User: One aspartate stands out on this target, a charged residue just a helical turn from a pair of leucines. The protein is the transposase YdaD from Actinomycetes, possibly just one domain of it.

Target: MDLSFFQSQTAQKLRAEGRAEGREEGREEGRAQARREDVLLLLDHRGVEVSEEERERVAGCRDLGTLDVWFARAVTAASAAEVLAGEVG

Starting nanobody: QVQLVESGGGLVQAGGSLRLSCAASRSDVLTLYMGWYRQAPGKQRELVADIYLFGHTDYADSVKGRFTIARDNAKNTAYLQMNSLKPEDTAVYYCNALIVSGGSAKLWGQGTQVTVSS

Computed backbone of the complex, before any changes:
Amino acid sequence: MDLSFFQSQTAQKLRAEGRAEGREEGREEGRAQARREDVLLLLDHRGVEVSEEERERVAGCRDLGTLDVWFARAVTAASAAEVLAGEVG
Amino acid sequence: QVQLVESGGGLVQAGGSLRLSCAASRSDVLTLYMGWYRQAPGKQRELVADIYLFGHTDYADSVKGRFTIARDNAKNTAYLQMNSLKPEDTAVYYCNALIVSGGSAKLWGQGTQVTVSS
């Protein structure tokens, strides 16, 4: 796995550009929102297509454990379906 | 094997500052998020601050405006700047991270004591 992009100034710039929403949702929901946003940003950066249904599934997930699994999968998955495959809790 | 290495704790008077560091022990891993929890005697461990791969941050209400979290992705390191410390900030602070290096793992540091005297 080539980590150089994610450790680079380009990844830091994406952080600066992508931050606006979610701040007033309360603490637990804010953490879930951060994970949802990062999963989708990662897939978008990698050029992985995300259908509207898949995007809605990510947007509706409130379980931090599930979001962590999807986030980790989004690093290397070939498709959004692969990211969202199965239930993780 | 990856470990989280914490530093920066100690004893400080109320109103003072401390800076905590948490570094992944290997450079060939990706840290998806890093943050701190804290646990005071007789209390449950609570989130203090998180920072995510793409820069989103989250803070406990009790520390907003006083604590700032930042990360250095090249070093797989997060920093927690703690200003305007109060005796109620006294706790063991634990670094937490989600790491990817082939598989994924949630890791905890060993904890660092922060003591704020009045």
């Amino acid at each position: 796995m080539d980590l150089s992009f994610f450790q680079s100034q380009t990844a830091q710039k994406l952080r600066a550009e992508g931050r606006a929403e979610g701040r007033e949702e309360g603490r637990e929901e804010g953490r879930a929102q951060a994970r949802r946003e990062d999963v989708l940003l990662l897939l978008d950066h990698r050029g992985v297509e995300v259908s509207e249904e898949e995007r809605e599934r990510v947007a509706g997930c409130r379980d931090l454990g599930t979001l962590d699994v999807w986030f980790a999968r989004a690093v290397t998955a070939a498709s959004a379906a692969e990211v969202l495959a199965g239930e993780v809790g | 094997q990856v470990q989280l290495v914490e530093s920066g704790g100690g004893l400080v008077q109320a109103g003072g500052s401390l800076r905590l560091s948490c570094a992944a022990s290997r450079s060939d891993v990706l840290t998806l998020y890093m943050g701190w929890y804290r646990q005071a005697p007789g209390k449950q461990r609570e989130l203090v601050a998180d920072i995510y791969l793409f820069g989103h941050t989250d803070y406990a209400d009790s520390v907003k405006g006083r604590f700032t979290i930042a990360r250095d992705n090249a070093k797989n390191t997060a920093y927690l700047q703690m200003n305007s410390l109060k005796p109620e900030d006294t706790a063991v602070y634990y670094c937490n991270a989600l790491i990817v290096s082939g598989g994924s793992a949630k890791l905890w540091g060993q904890g660092t004591q922060v003591t704020v005297s009045s």

How should I read the results?

Model: Every structure and effect here is computed, and none is confirmed by experiment. Numbering runs sequentially along each chain rather than following an antibody scheme, which makes your aspartate target D38. Each mutant is built on, and compared with, the current lead, the best design so far.

User: Would F to M at position 54, in CDR2, help or hurt the predicted interaction?

Model: Hurt, badly. Binder F54 lies against target L14, R15, D38, L41 and L42, while the methionine mutant has no reliable placement. A flexible chain probably cannot replace the broad ring on that leucine-rich patch.

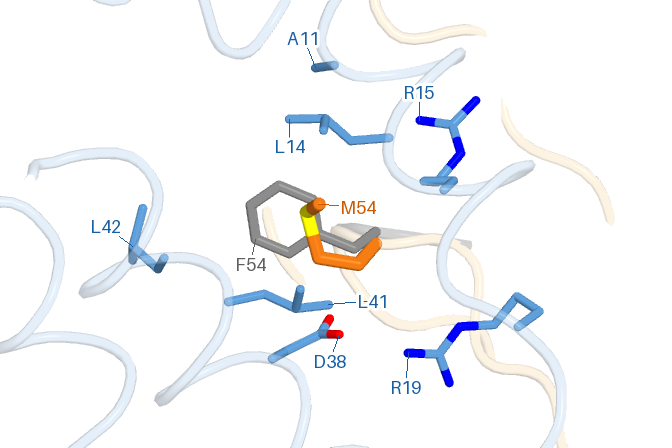
F to M at position 54, overlaid on the earlier pose near target D38, L41 and L42, with the old side chain gray, the new one orange and target residues blue. The close-ups each come from a single predicted structure, whose polar contacts are dashed; the text goes by what most predictions agree on, which may be fewer bonds.

User: What is the predicted effect on binding of Y to G at position 52?

Model: Positive. The CDR2 tyrosine rests on target A34 and R35 and hydrogen-bonds to R35. Glycine only grazes target D38, but binder D50 gains a salt bridge to R35, so removing the ring may make room for that charge pair. This mutant becomes the current lead.

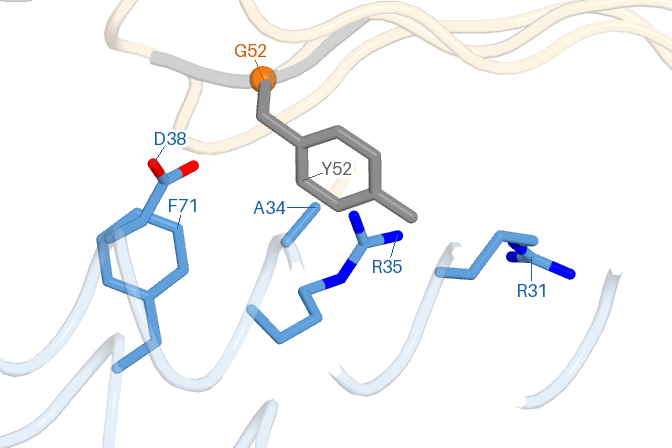
Y to G at position 52, near target A34, R35 and D38.

User: With F to Y at position 54, is modelled binding stronger or weaker?

Model: Neither; about equal. Tyrosine still covers target D38, L41 and L42, trading A11 and R15 for a hydrogen bond to H45. The binder shifts, and its S27 loses a backbone hydrogen bond to target Q7. Keeping an aromatic ring seems sufficient, but F54 stays.

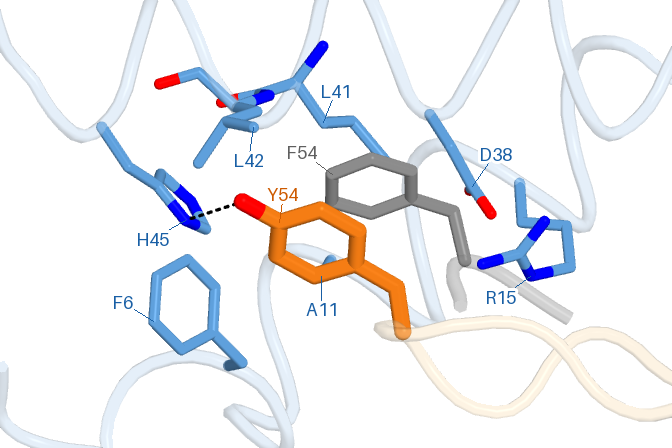
F to Y at position 54, near target D38, L41, L42 and H45.

User: What is the expected affinity change for H to Y at position 56?

Model: None to speak of. This CDR2 histidine hydrogen-bonds to target R15 and touches A34; tyrosine keeps only A34. The pose moves and sheds contacts elsewhere, including binder D50's salt bridge to target R31. The contacts don't explain why this costs so little. The current lead stands.

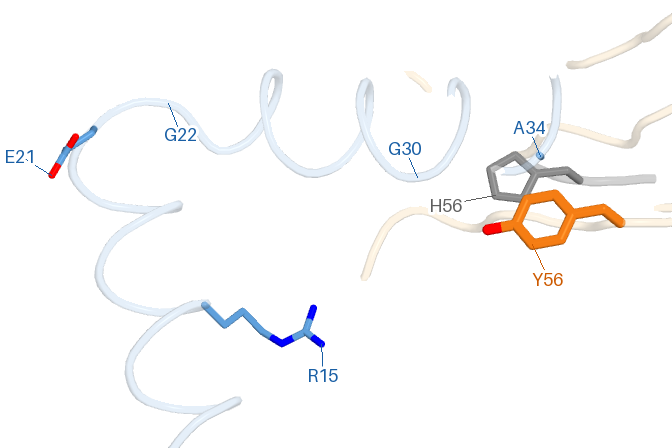
H to Y at position 56, near target R15 and A34.

User: Is F to V at position 54 predicted to strengthen or weaken binding?

Model: Predicted to weaken it greatly, leaving no dependable arrangement of the complex. Valine is hydrophobic but short and branched, and probably cannot span target D38, L41 and L42 as either ring does.

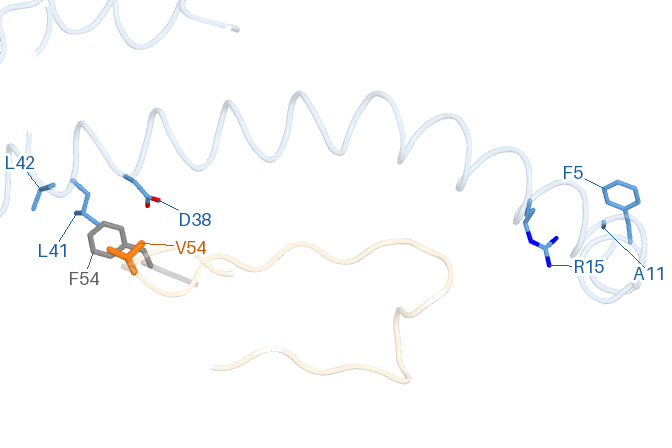
F to V at position 54, near target D38, L41 and L42.

User: With D to R at position 58, is the nanobody predicted to bind more tightly than the current lead?

Model: No; predicted binding is far weaker, and the pose becomes uncertain. Binder D58, in CDR2, sits against target R27 and R31, so another positive charge there plausibly meets repulsion.

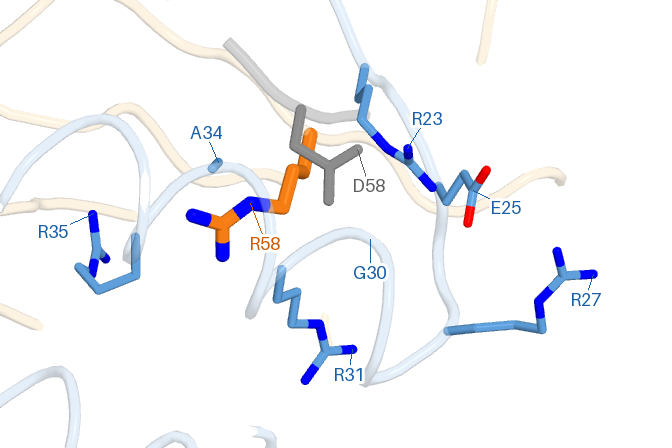
D to R at position 58, near target R27 and R31.

User: Would D to Q at position 58 help or hurt in the prediction?

Model: Neither, really. Glutamine keeps contact with target R31 and touches G30 instead of R27. Avoiding a positive charge seems to matter more here than supplying a negative one. D58 stays.

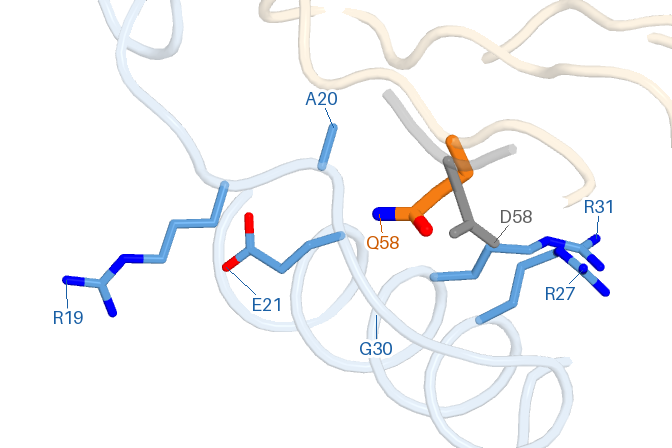
D to Q at position 58, near target R27, G30 and R31.

User: How does H to L at position 56 affect computed binding?

Model: Positively. Leucine gives up the hydrogen bond to target R15 and nestles against A20, A34 and E37. Binder D50 and D58 lose contacts with target R31, and binder K106 loses some packing against target D68. A compact nonpolar side chain may suit the alanines better than either ring. This is now the current lead.

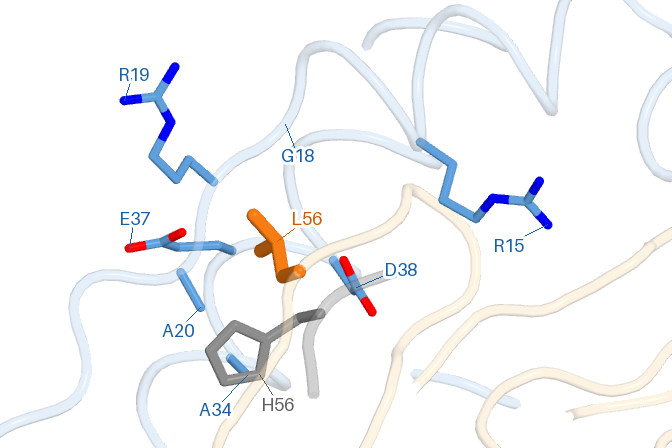
H to L at position 56, near target R15, A20, A34 and E37.

User: On this lead, does F to M at position 54 make predicted binding stronger or weaker?

Model: Weaker. Methionine holds target L41 and L42 but lets go of L14 and D38. The binder shifts, separating its L30, L47 and L53 from target L3, R27 and F6, respectively. The ring appears to help seat its neighbors too.

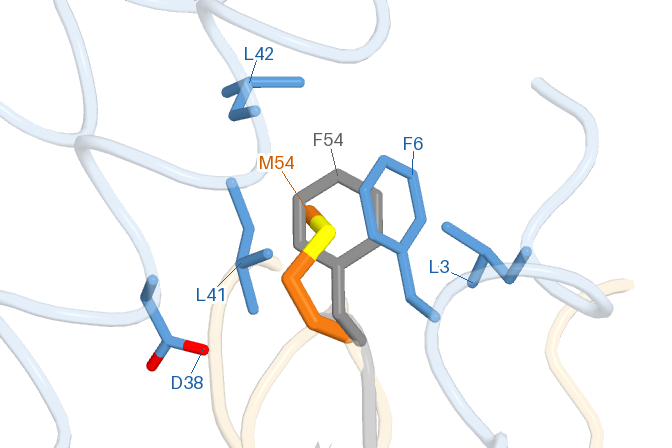
F to M at position 54, with the old binder overlaid on the new pose, near target D38, L41 and L42.

User: What affinity change is expected from L to P at position 30?

Model: A large decrease, with no trustworthy pose. This CDR1 leucine fits among target L3, F6 and V75. Proline likely loses that hydrophobic reach and may also distort the loop.

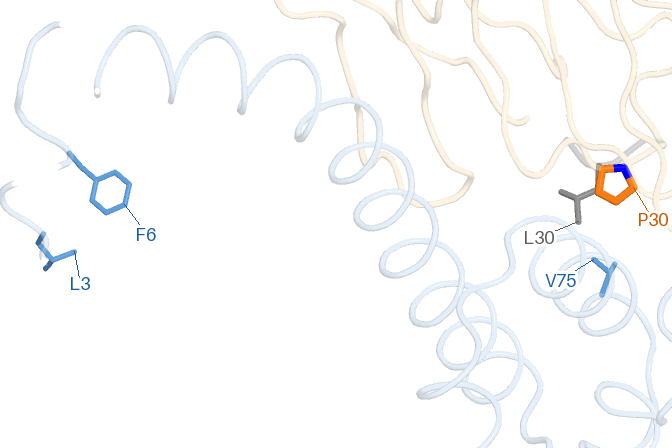
L to P at position 30, near target L3, F6 and V75.

User: Is K to H at position 106 predicted to strengthen binding or weaken it?

Model: Predicted to weaken it. The CDR3 lysine's salt bridge to target D68 becomes a hydrogen bond. Binder Y33 loses its own hydrogen bond to D68, and binder L30 and L32 slip off target L3 and V75, although binder D50 regains its bridge to target R31. Shorter and mostly uncharged, histidine is probably a poorer partner for aspartate.

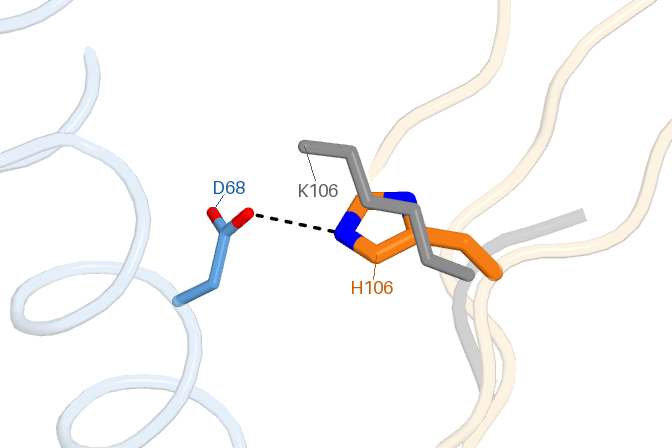
K to H at position 106, near target D68.

User: Does L to F at position 53 give tighter modelled binding than the current lead?

Model: No; it is predicted to be much weaker, and the binder finds no convincing position. L53, in CDR2, tucks against target F6 and F71 while its backbone hydrogen-bonds to D38. A bulkier ring may crowd that space.

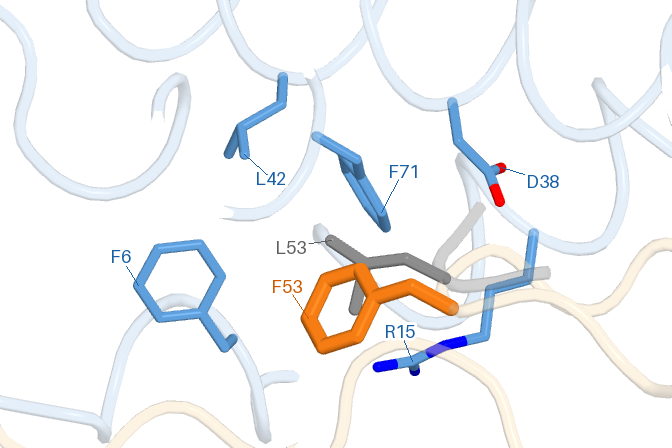
L to F at position 53, near target F6, D38 and F71.

User: Would D to T at position 28 be expected to help or hurt?

Model: Neither, really. This CDR1 aspartate only brushes target L3, and threonine makes no consistent contact, so little seems to be at stake. D28 stays.

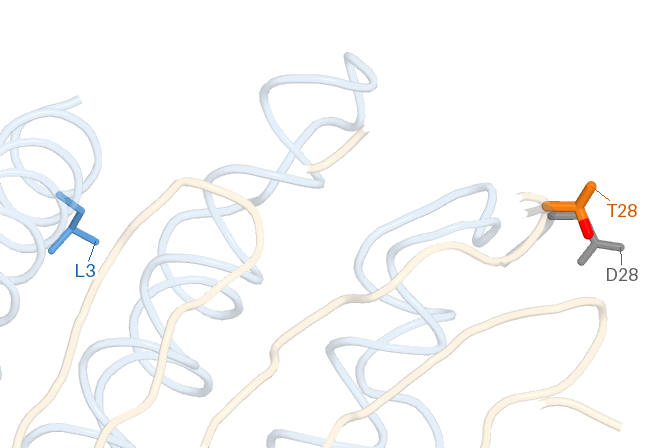
D to T at position 28, near target L3.

User: What does L to F at position 98 do to predicted binding?

Model: Improves it. The CDR3 leucine touches target D68, whereas phenylalanine also reaches A72, and binder D50 gains contact with target R31. The larger ring likely covers more of the helix surface. The mutant takes over as the current lead.

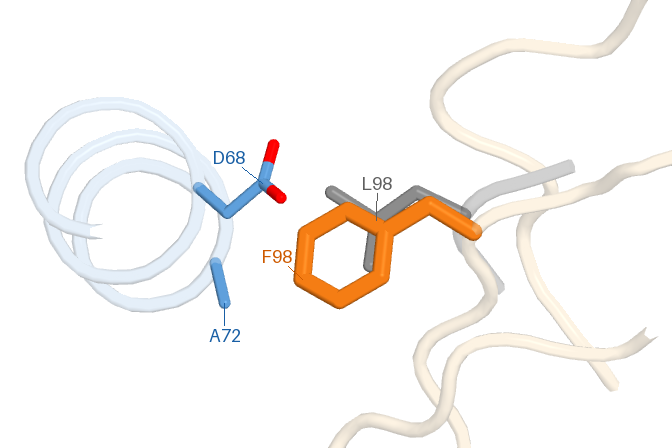
L to F at position 98, near target D68 and A72.

User: With F98 in place, is binding computed to be stronger or weaker after F to M at position 54?

Model: Much weaker. Phenylalanine contacts target F6, D38, L41 and L42; methionine keeps only L41. Binder L56 picks up target L41, but binder L53 loses target F71 and its backbone bond to D38, and binder D50 leaves target R31. The ring again seems to support the surrounding loop.

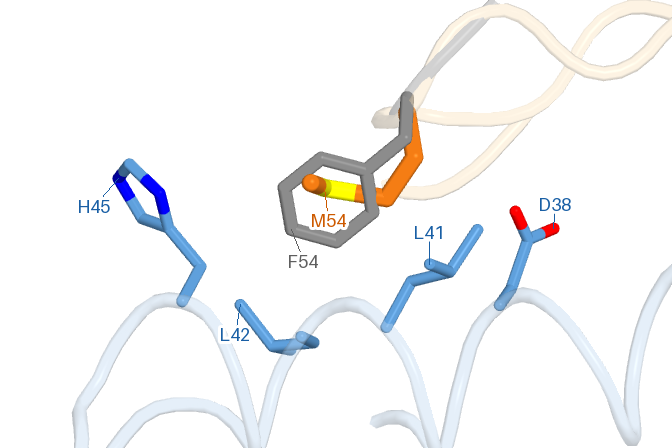
F to M at position 54, with the old binder overlaid on the new pose, near target D38, L41 and L42.

User: What is the expected affinity change for D to T at position 50?

Model: A decrease. This CDR2 aspartate touches target R31 and forms a salt bridge with R35, while threonine engages neither steadily. Binder L32 and Y33 also lose target V75 and F71, though binder K106 packs against target D68 again. Losing the negative charge is the likely cause.

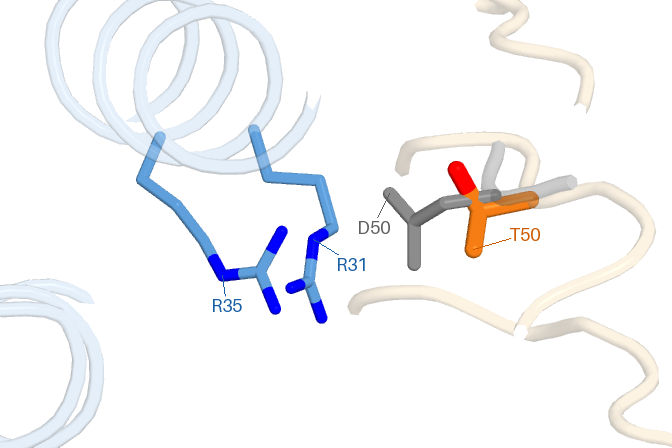
D to T at position 50, near target R31 and R35.

User: Which design comes out best overall?

Model: The one combining Y to G at position 52, H to L at position 56 and L to F at position 98. It is predicted to bind far better than the starting nanobody, with a confidently modelled interface.

Final sequence: QVQLVESGGGLVQAGGSLRLSCAASRSDVLTLYMGWYRQAPGKQRELVADIGLFGLTDYADSVKGRFTIARDNAKNTAYLQMNSLKPEDTAVYYCNAFIVSGGSAKLWGQGTQVTVSS

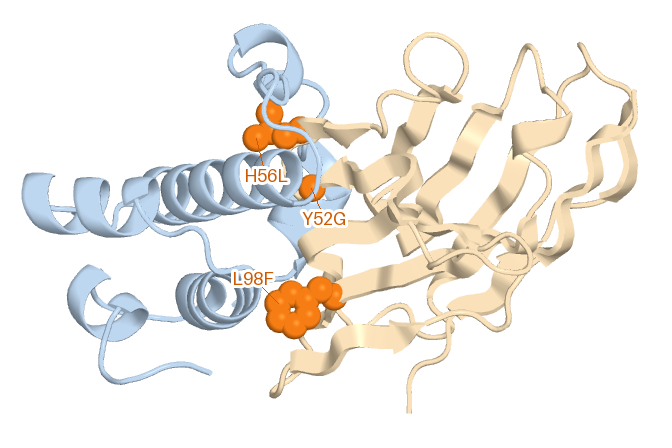
The final complex, with the target pale blue, the binder pale orange and the side chains that differ from the start as orange spheres.

User: So what does this target want from a binder?

Model: The predictions favor a hydrophobic center flanked by matched charges. Binder position 54 needs an aromatic ring over target D38, L41 and L42. Leucines at binder positions 30 and 53 meet the patch formed by target L3, F6, F71 and V75, with leucine also favored at 56 beside target A34, and phenylalanine at 98 over target D68 and A72.

Around that center, they favor binder D50 paired with target R35, glycine at 52 apparently leaving it room, and binder K106 paired with target D68. Binder position 58 accepts aspartate or glutamine, and 28 accepts aspartate or threonine. They disfavor methionine or valine at 54, proline at 30, phenylalanine at 53, arginine at 58, and giving up the charge at 50 or 106.